Mutating a nanobody against a putative conjugal transfer protein

The target is a putative conjugal transfer protein from an unclassified Marinobacter, or possibly one domain of it: MLKTVTTALLMFTSMHVSADYPDCASEAAAEYSVPDKVFHALVLEAQANWEGKRNHHGPMGLYDLIIPIAADGVDAPESAVRSDPCVNYQAAAWWLMNQAGGNERDIWDAVATYYHGHKERDSYPMRDRVRAIYEQL

The starting nanobody, numbered sequentially rather than by an antibody scheme, is: QVQLQESGGGLVQAGGSLRLSCAASGTTERFYFTGWYRQAPGKERELVAGIFSDGRKYYADSVKSRFTISRDNAKNTVYLQMNSLKPEDTAVYYCAAYFGPSGEDVYWGQGTQVTVSS

Modelled complex:
């Protein structure tokens, strides 16, 4: 019984814990004034659902079509945004704060815009996933 | 059912102008971003210009000051005014639009050829 309970807790815990949060991700959050715990949750969501997805690049899984805009925003080559993990984190942080409006609005509204844009919706599942991760950190 | 239809391409001499149009149908929702991409033979597709739902605009360095993007919300149409055209602007130009930056609802036009002769 104790082993079974421990195994279930470990499986549940591993379902909520994913890849590490490297120093350059925290530095990118600081550079663009993202609350560190919010950016940590964004990184974990990206590693679970966006990294490695077709037409998505780097640890944040940045979508192909936004890469030129994000590269301009962080003053880096597009190739660096795609292939350098630390530049990829910078681009995501910049996008959240400057393009999705994190500097001007509630951070959770910015996270919603980061994934969903401005489309009127009945729900914001990717914002909600990030918020759930945030609450468990 | 969302469709994007490009028009306005053609053959033009260097220094000339063209106006591209991207008309959207099949939706009443405003796109988060509408952009013009181009691809020359043997080259990768590149973003040239775009306009966000809030009116902010993007231009690639290679086209700044020569190209102007605009939107007519009543016609659900985005325009690219291309002035002072150069032979290196020769490409197929594609309109693309999406409702959010995550890339799950992206729509593409069929492309329109722009050829700039010297």
């Amino acid at each position: 019984m104790l082993k079974t309970v421990t195994t279930a807790l470990l499986m549940f815990t591993s379902m909520h814990v994913s890849a590490d949060y490297p120093d350059c991700a925290s530095e990118a959050a600081a550079e663009y004034s993202v609350p560190d715990k919010v950016f940590h949750a964004l990184v974990l969501e990206a590693q679970a659902n966006w990294e490695g997805k077709r037409n998505h690049h780097g640890p944040m899984g940045l979508y192909d079509l936004i890469i030129p805009i994000a590269a301009d925003g962080v003053d880096a080559p597009e190739s660096a945004v795609r292939s350098d993990p630390c530049v990829n984190y910078q681009a995501a942080a910049w996008w959240l704060m400057n393009q999705a409006g994190g500097n001007e609005r509630d951070i959770w509204d910015a996270v919603a815009t980061y994934y969903h844009g401005h489309k009127e919706r009945d729900s914001y599942p990717m914002r909600d996933r990030v918020r759930a991760i945030y609450e468990q950190l | 059912q969302v469709q994007l239809q490009e028009s306005g391409g053609g053959l033009v001499q260097a220094g000339g102008s063209l106006r591209l149009s991207c008309a959207a149908s099949g939706t009443t929702e405003r796109f988060y971003f509408t952009g013009w991409y181009r691809q020359a033979p043997g080259k990768e597709r590149e973003l040239v210009a775009g306009i966000f739902s809030d009116g902010r605009k993007y231009y690639a360095d290679s086209v700044k000051s020569r190209f102007t993007i605009s939107r007519d919300n009543a016609k659900n149409t985005v325009y690219l005014q291309m002035n002072s055209l150069k032979p290196e602007d020769t490409a197929v130009y594609y309109c693309a639009a999406y409702f959010g930056p995550s890339g799950e609802d992206v729509y593409w036009g069929q492309g329109t050829q722009v050829t700039v002769s010297s």

Every structure and binding effect described here is a computational prediction, not a measurement.

The binder's Gly100, in CDR3, only grazes target Tyr115, His116 and Gly117. Would you expect Gly100Asn to destabilise the complex? No, the complex is likely stabilised. Asparagine rests against target His116, perhaps supplying contact that glycine, with no side chain, cannot. This mutant becomes the parent sequence.

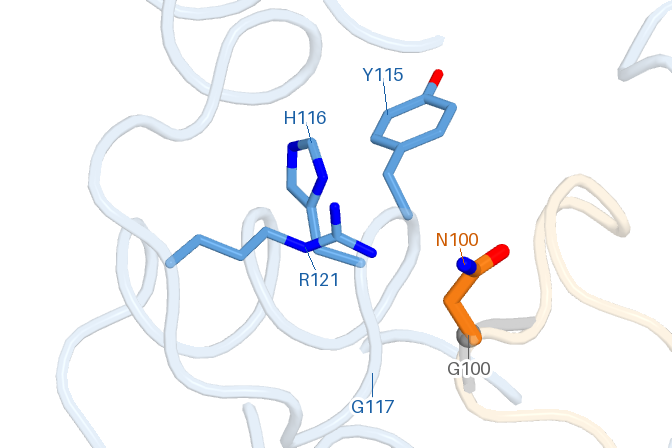
Gly100Asn near target Tyr115, His116, Gly117 and Arg121, with the old residue gray, the new one orange and the target blue. Throughout, dashed lines are the polar contacts of just the one model drawn; the text counts only contacts that most of the models share.

Phe33, in CDR1, lies against target Ile69. Is Phe33Leu good or bad for binding? Bad, by prediction. Leucine hardly reaches Ile69, which suggests that being hydrophobic is not enough without the ring's size. Phe33 stays.

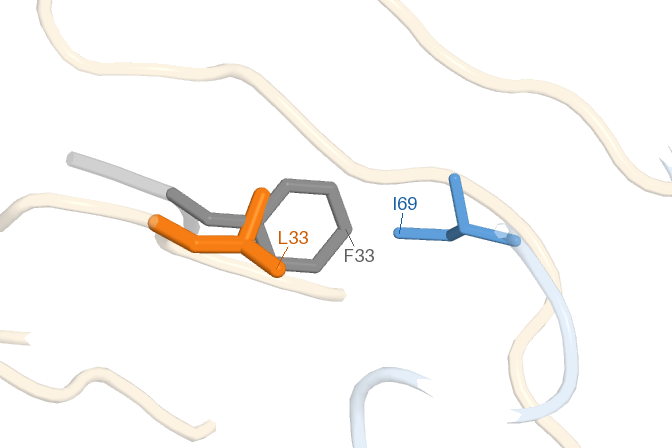
Phe33Leu beside target Ile69.

Ser53, in CDR2, just brushes target His118. Should the Ser53Tyr mutant bind worse than the parent sequence? No, it is predicted to bind better. Tyrosine packs against His118, and the backbone of binder Arg30 gains a hydrogen bond to that histidine. An aromatic ring probably covers it as little serine cannot. The mutation is carried forward.

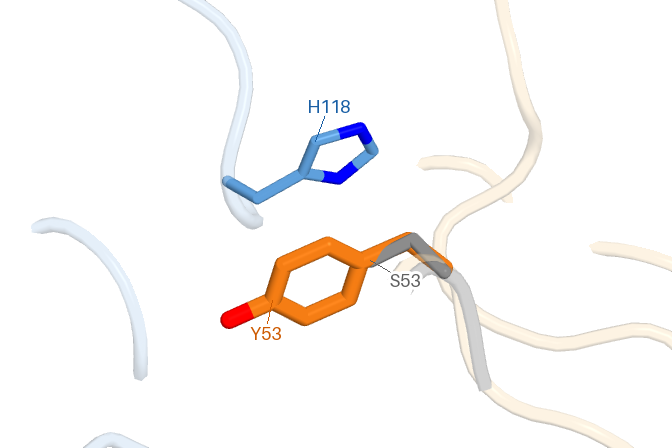
Ser53Tyr beside target His118.

Glu29, in CDR1, leans on target Lys119. Would you expect Glu29Trp to destabilise the complex? Yes, it likely does, so Glu29 remains. Tryptophan still meets Lys119, and the contacts leave the loss unexplained, though a bulky ring may be ill suited to this polar spot.

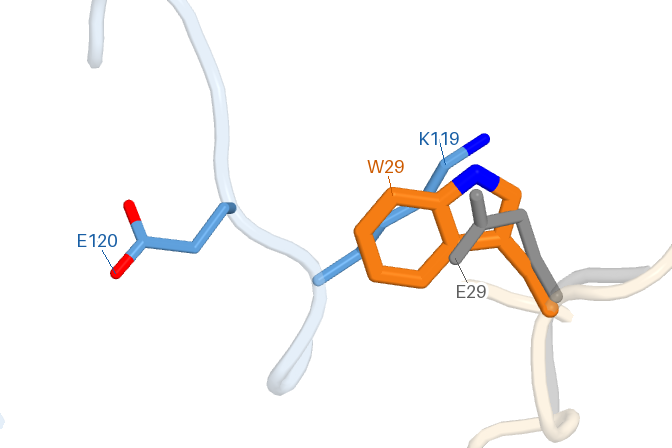
Glu29Trp near target Lys119 and Glu120.

Pro101, in CDR3, nestles against target Trp95, Tyr114 and Gly117. Is Pro101Arg good or bad for binding? It is predicted to be very bad, and proline stays. Arginine keeps only Tyr114. Binder Ser102 loses its packing and hydrogen bond with target Tyr115, and binder Asn100 loses a hydrogen bond to target Arg121, although binder Val106 now meets target Leu65. A long, charged side chain probably fits poorly among these aromatics and unsettles a loop that proline stiffens.

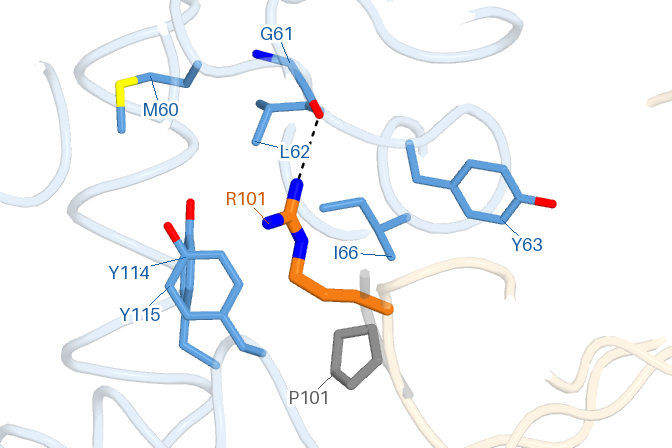
Pro101Arg with nearby target residues including Tyr63, Ile66, Tyr114 and Tyr115.

Tyr98, in CDR3, sits against target Leu65. Should the Tyr98Met mutant bind worse than the parent sequence? No, it is expected to bind better, and it becomes the new parent. Methionine keeps the Leu65 contact, while binder Tyr37 gains a hydrogen bond to that residue's backbone and binder Tyr58 reaches target Pro68. In exchange, hydrogen bonds from binder Tyr32 to the target Gln99 backbone and from binder Asn100 to target Arg121 disappear, as does binder Pro101's contact with target Gly117. A slimmer, flexible chain may let the nanobody settle better on this hydrophobic helix.

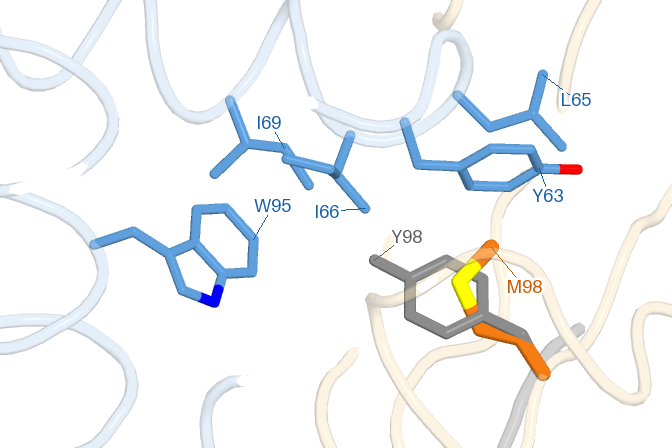
Tyr98Met with target Tyr63, Leu65, Ile66, Ile69 and Trp95.

Phe99, in CDR3, only skims target His116 and Gly117. Would you expect Phe99Tyr to destabilise the complex? No, stability likely stays the same. Tyrosine adds just a glancing contact with target Arg121, so its hydroxyl seems to find no firm partner. Phe99 is kept.

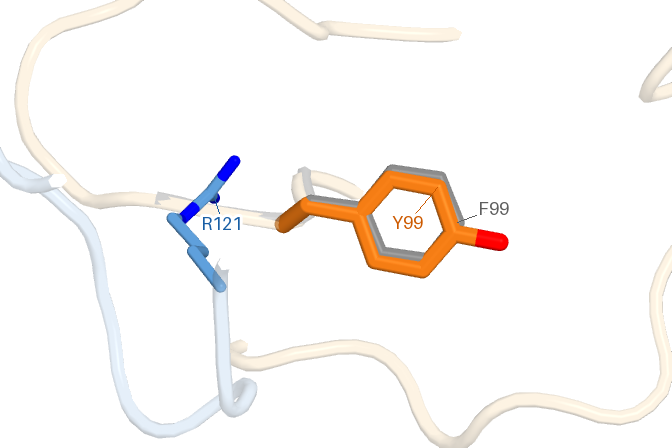
Phe99Tyr near target Arg121.

Glu104, in CDR3, makes faint contact with target Trp50, Lys53 and Met126. Is Glu104Asp good or bad for binding? Neither, by prediction, and the parent stands. Aspartate keeps the charge and the same loose contacts, so length apparently matters little here. Elsewhere, binder Met98 gains target Ile66 and binder Tyr58 loses target Pro68.

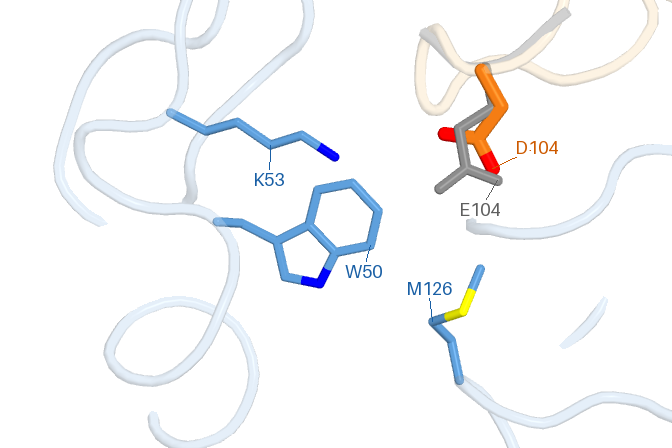
Glu104Asp near target Trp50, Lys53 and Met126.

Asn100 rests on target His116. Should the Asn100Leu mutant bind worse than the parent sequence? Yes, it is predicted to bind worse, so asparagine stays. Leucine also touches His116, but its neighbours shift. Binder Met98 gains target Ile66, binder Pro101 trades target Trp95 for Tyr115 and Gly117, and binder Ser102 loses its packing and hydrogen bond with Tyr115. A branched, nonpolar side chain may push the loop off these anchors.

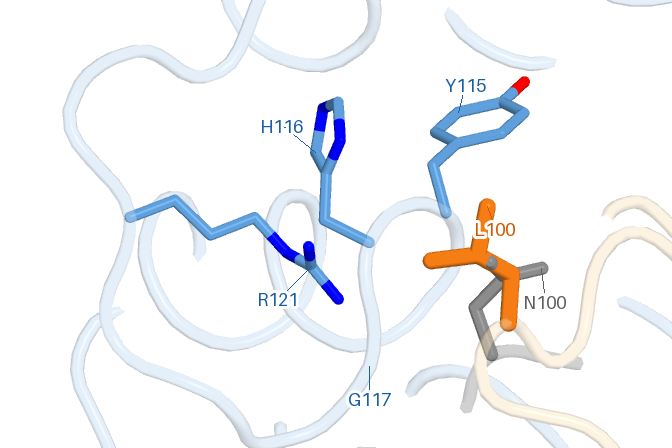
Asn100Leu near target Tyr115, His116, Gly117 and Arg121.

Met98 packs against target Leu65. Would you expect Met98Val to destabilise the complex? Yes, it is likely destabilised by a large margin, and methionine remains. Valine scarcely reaches Leu65, and a new contact between binder Pro101 and target Tyr115 does not compensate. Since tyrosine and methionine both span the gap, valine is probably too short.

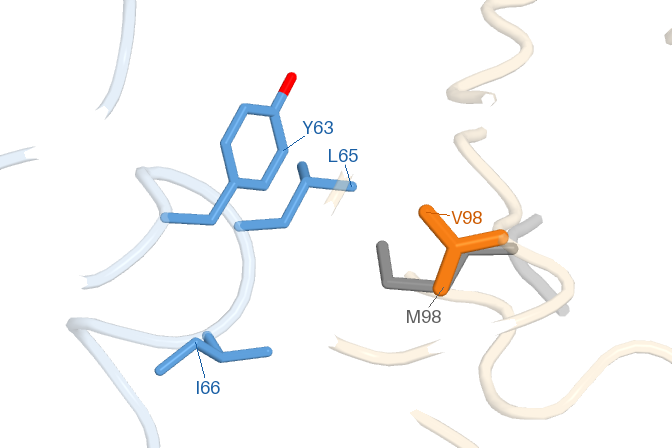
Met98Val with target Tyr63, Leu65 and Ile66.

Arg30, in CDR1, hydrogen-bonds to target His118 through its backbone. Is Arg30Gln good or bad for binding? It is predicted to be neither, and Arg30 is retained. Glutamine also hydrogen-bonds to His118, and binder Glu104 now packs against target Trp50. The positive charge appears dispensable.

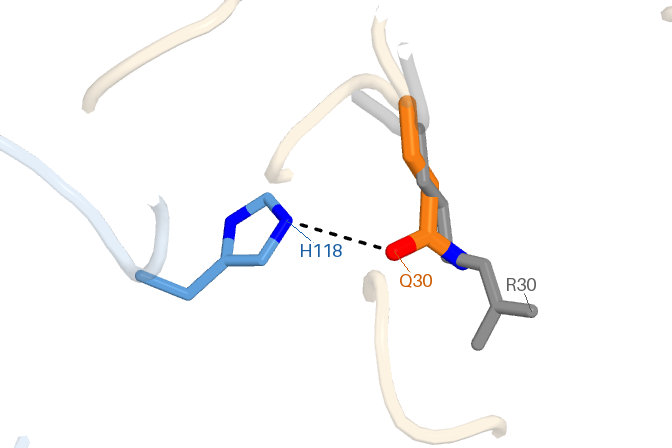
Arg30Gln beside target His118.

Tyr58, in CDR2, lies across target Pro68, Ile69 and Asp72. Should the Tyr58Phe mutant bind worse than the parent sequence? No, predicted binding is about the same. Phenylalanine preserves these contacts, suggesting that the ring does the work and the hydroxyl adds little. The parent is unchanged.

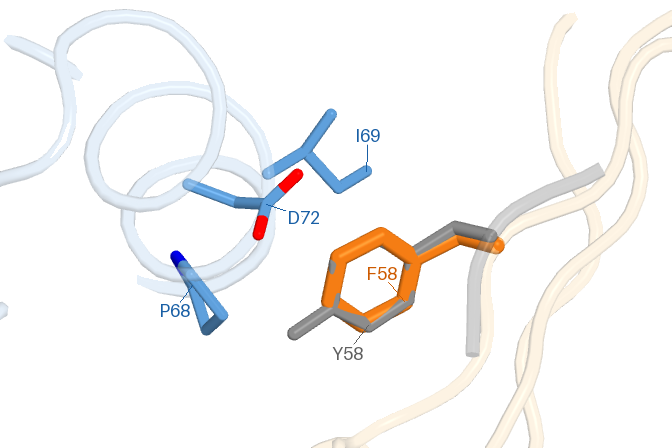
Tyr58Phe with target Pro68, Ile69 and Asp72.

Arg56, in CDR2, hydrogen-bonds to both the backbone and side chain of target Gln99. Would you expect Arg56Asn to destabilise the complex? No, stability is likely unaffected, and Arg56 stays. Yet asparagine makes no lasting contact with the target. Arginine's bonds may be worth little more than the bonds to water that they replace.

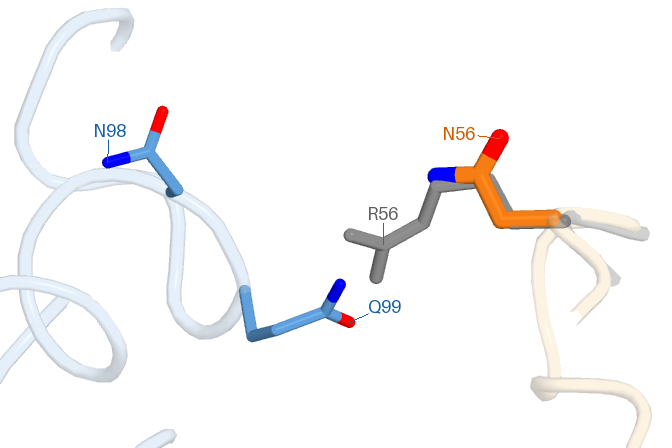
Arg56Asn near target Asn98 and Gln99.

Arg30 still offers its backbone to target His118. Is Arg30Lys good or bad for binding? The prediction is neither, so the parent carries on. Lysine makes the same backbone bond, which presumably depends little on the side chain attached.

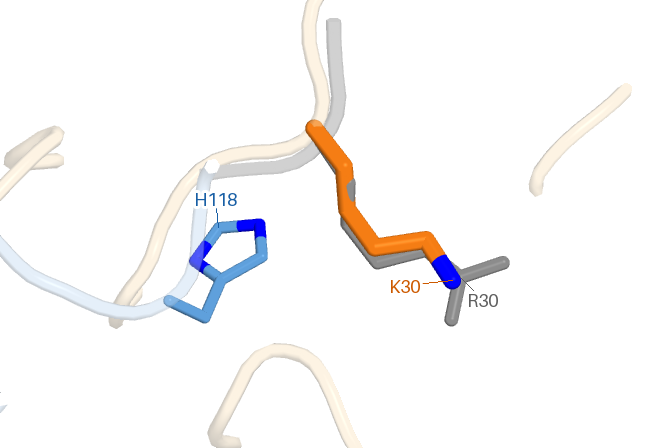
Arg30Lys beside target His118.

With Asn100 lying against target His116, should the Asn100Gln mutant bind worse than the parent sequence? No, it is expected to bind about equally, and is not adopted. The longer amide touches target Arg121 as well as His116. Binder Met98 gains target Ile66 and binder Pro101 gains target Tyr115 and Gly117, as with leucine, but here binder Ser102 keeps its hold, which may explain why glutamine is tolerated.

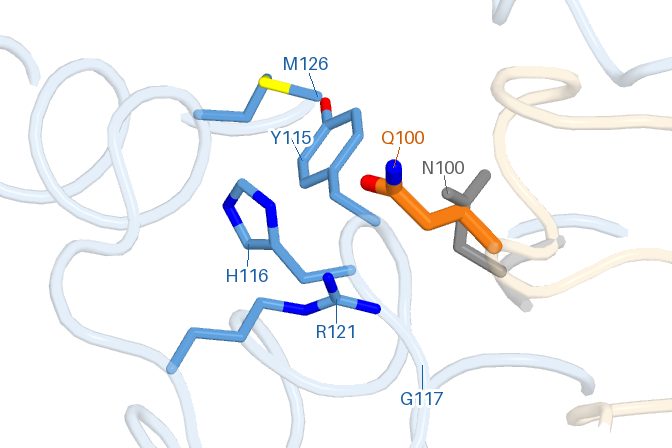
Asn100Gln near target Tyr115, His116, Gly117, Arg121 and Met126.

In the current parent, Glu29 both packs against target Lys119 and forms a salt bridge with it. Would you expect Glu29Asn to destabilise the complex? No, stability likely holds, and Glu29 is left in place. Asparagine keeps the packing without the salt bridge. That charge pair thus seems to contribute little, and lost charge alone is unlikely to explain the tryptophan result.

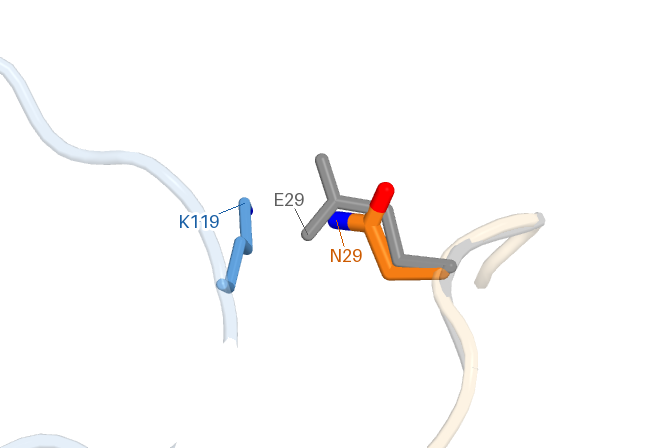
Glu29Asn beside target Lys119.

Asn100Gly removes the side chain that meets target His116 and restores the starting residue. Is it good or bad for binding? Neither, by prediction, so asparagine is kept. Glycine only grazes target His116 and Gly117. The contacts do not explain why asparagine helps earlier but not now; its benefit may depend on positions 53 and 98, which have since changed.

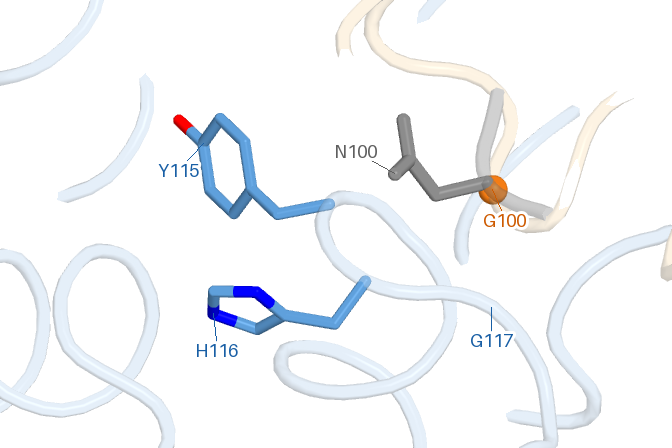
Asn100Gly near target Tyr115, His116 and Gly117.

Tyr53 rests against target His118. Should the Tyr53Trp mutant bind worse than the parent sequence? No, the two are predicted to bind about alike, and tyrosine stays. Tryptophan packs on the same histidine, so a single ring appears to be enough.

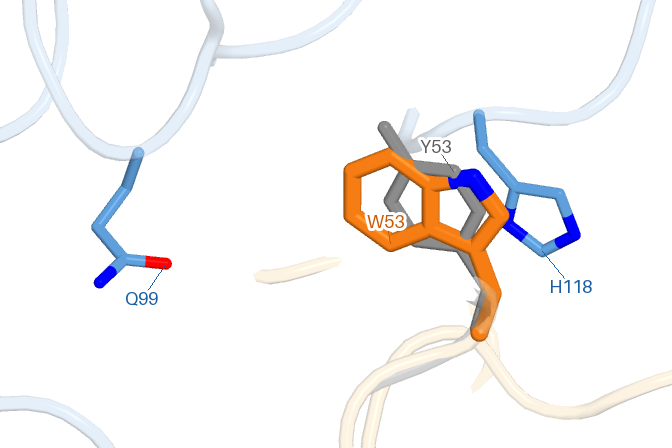
Tyr53Trp near target Gln99 and His118.

The best design overall is Ser53Tyr+Tyr98Met+Gly100Asn, which has a confidently modelled interface and is predicted to bind far better than the starting nanobody. Its sequence is: QVQLQESGGGLVQAGGSLRLSCAASGTTERFYFTGWYRQAPGKERELVAGIFYDGRKYYADSVKSRFTISRDNAKNTVYLQMNSLKPEDTAVYYCAAMFNPSGEDVYWGQGTQVTVSS

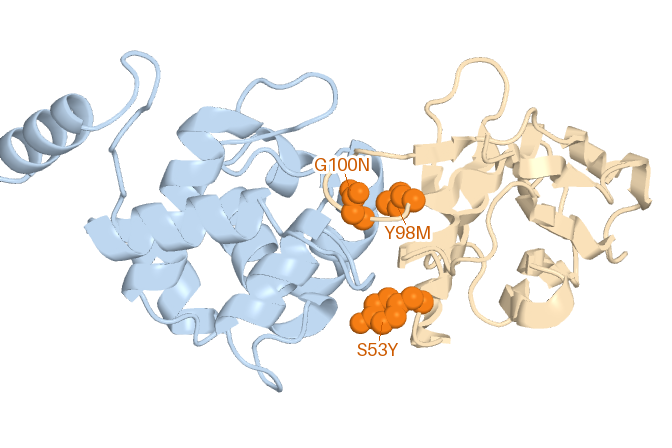
The final complex, with the target pale blue, the binder pale orange and the side chains that differ from the start as orange spheres.

The predictions favor covering the target's helical patch of Leu65, Pro68 and Ile69 with hydrophobic side chains long enough to reach it. That means methionine at binder position 98, phenylalanine at 33 and a ring at 58, supported by the untested Tyr37, Leu47, Phe52 and Trp108. They also favor binder Pro101 against target Trp95 and Tyr114, Ser102 holding target Tyr115, and an aromatic residue at binder position 53 against target His118. Binder position 100 accepts an amide or glycine.

The polar contacts of binder positions 29, 30, 56 and 104 appear more forgiving, and neither the salt bridge to target Lys119 nor the hydrogen bonds to target Gln99 seem essential. What the predictions disfavor is shortening binder residue 33 or 98, placing tryptophan at 29, and disturbing CDR3 with leucine at 100 or, more severely, arginine at 101.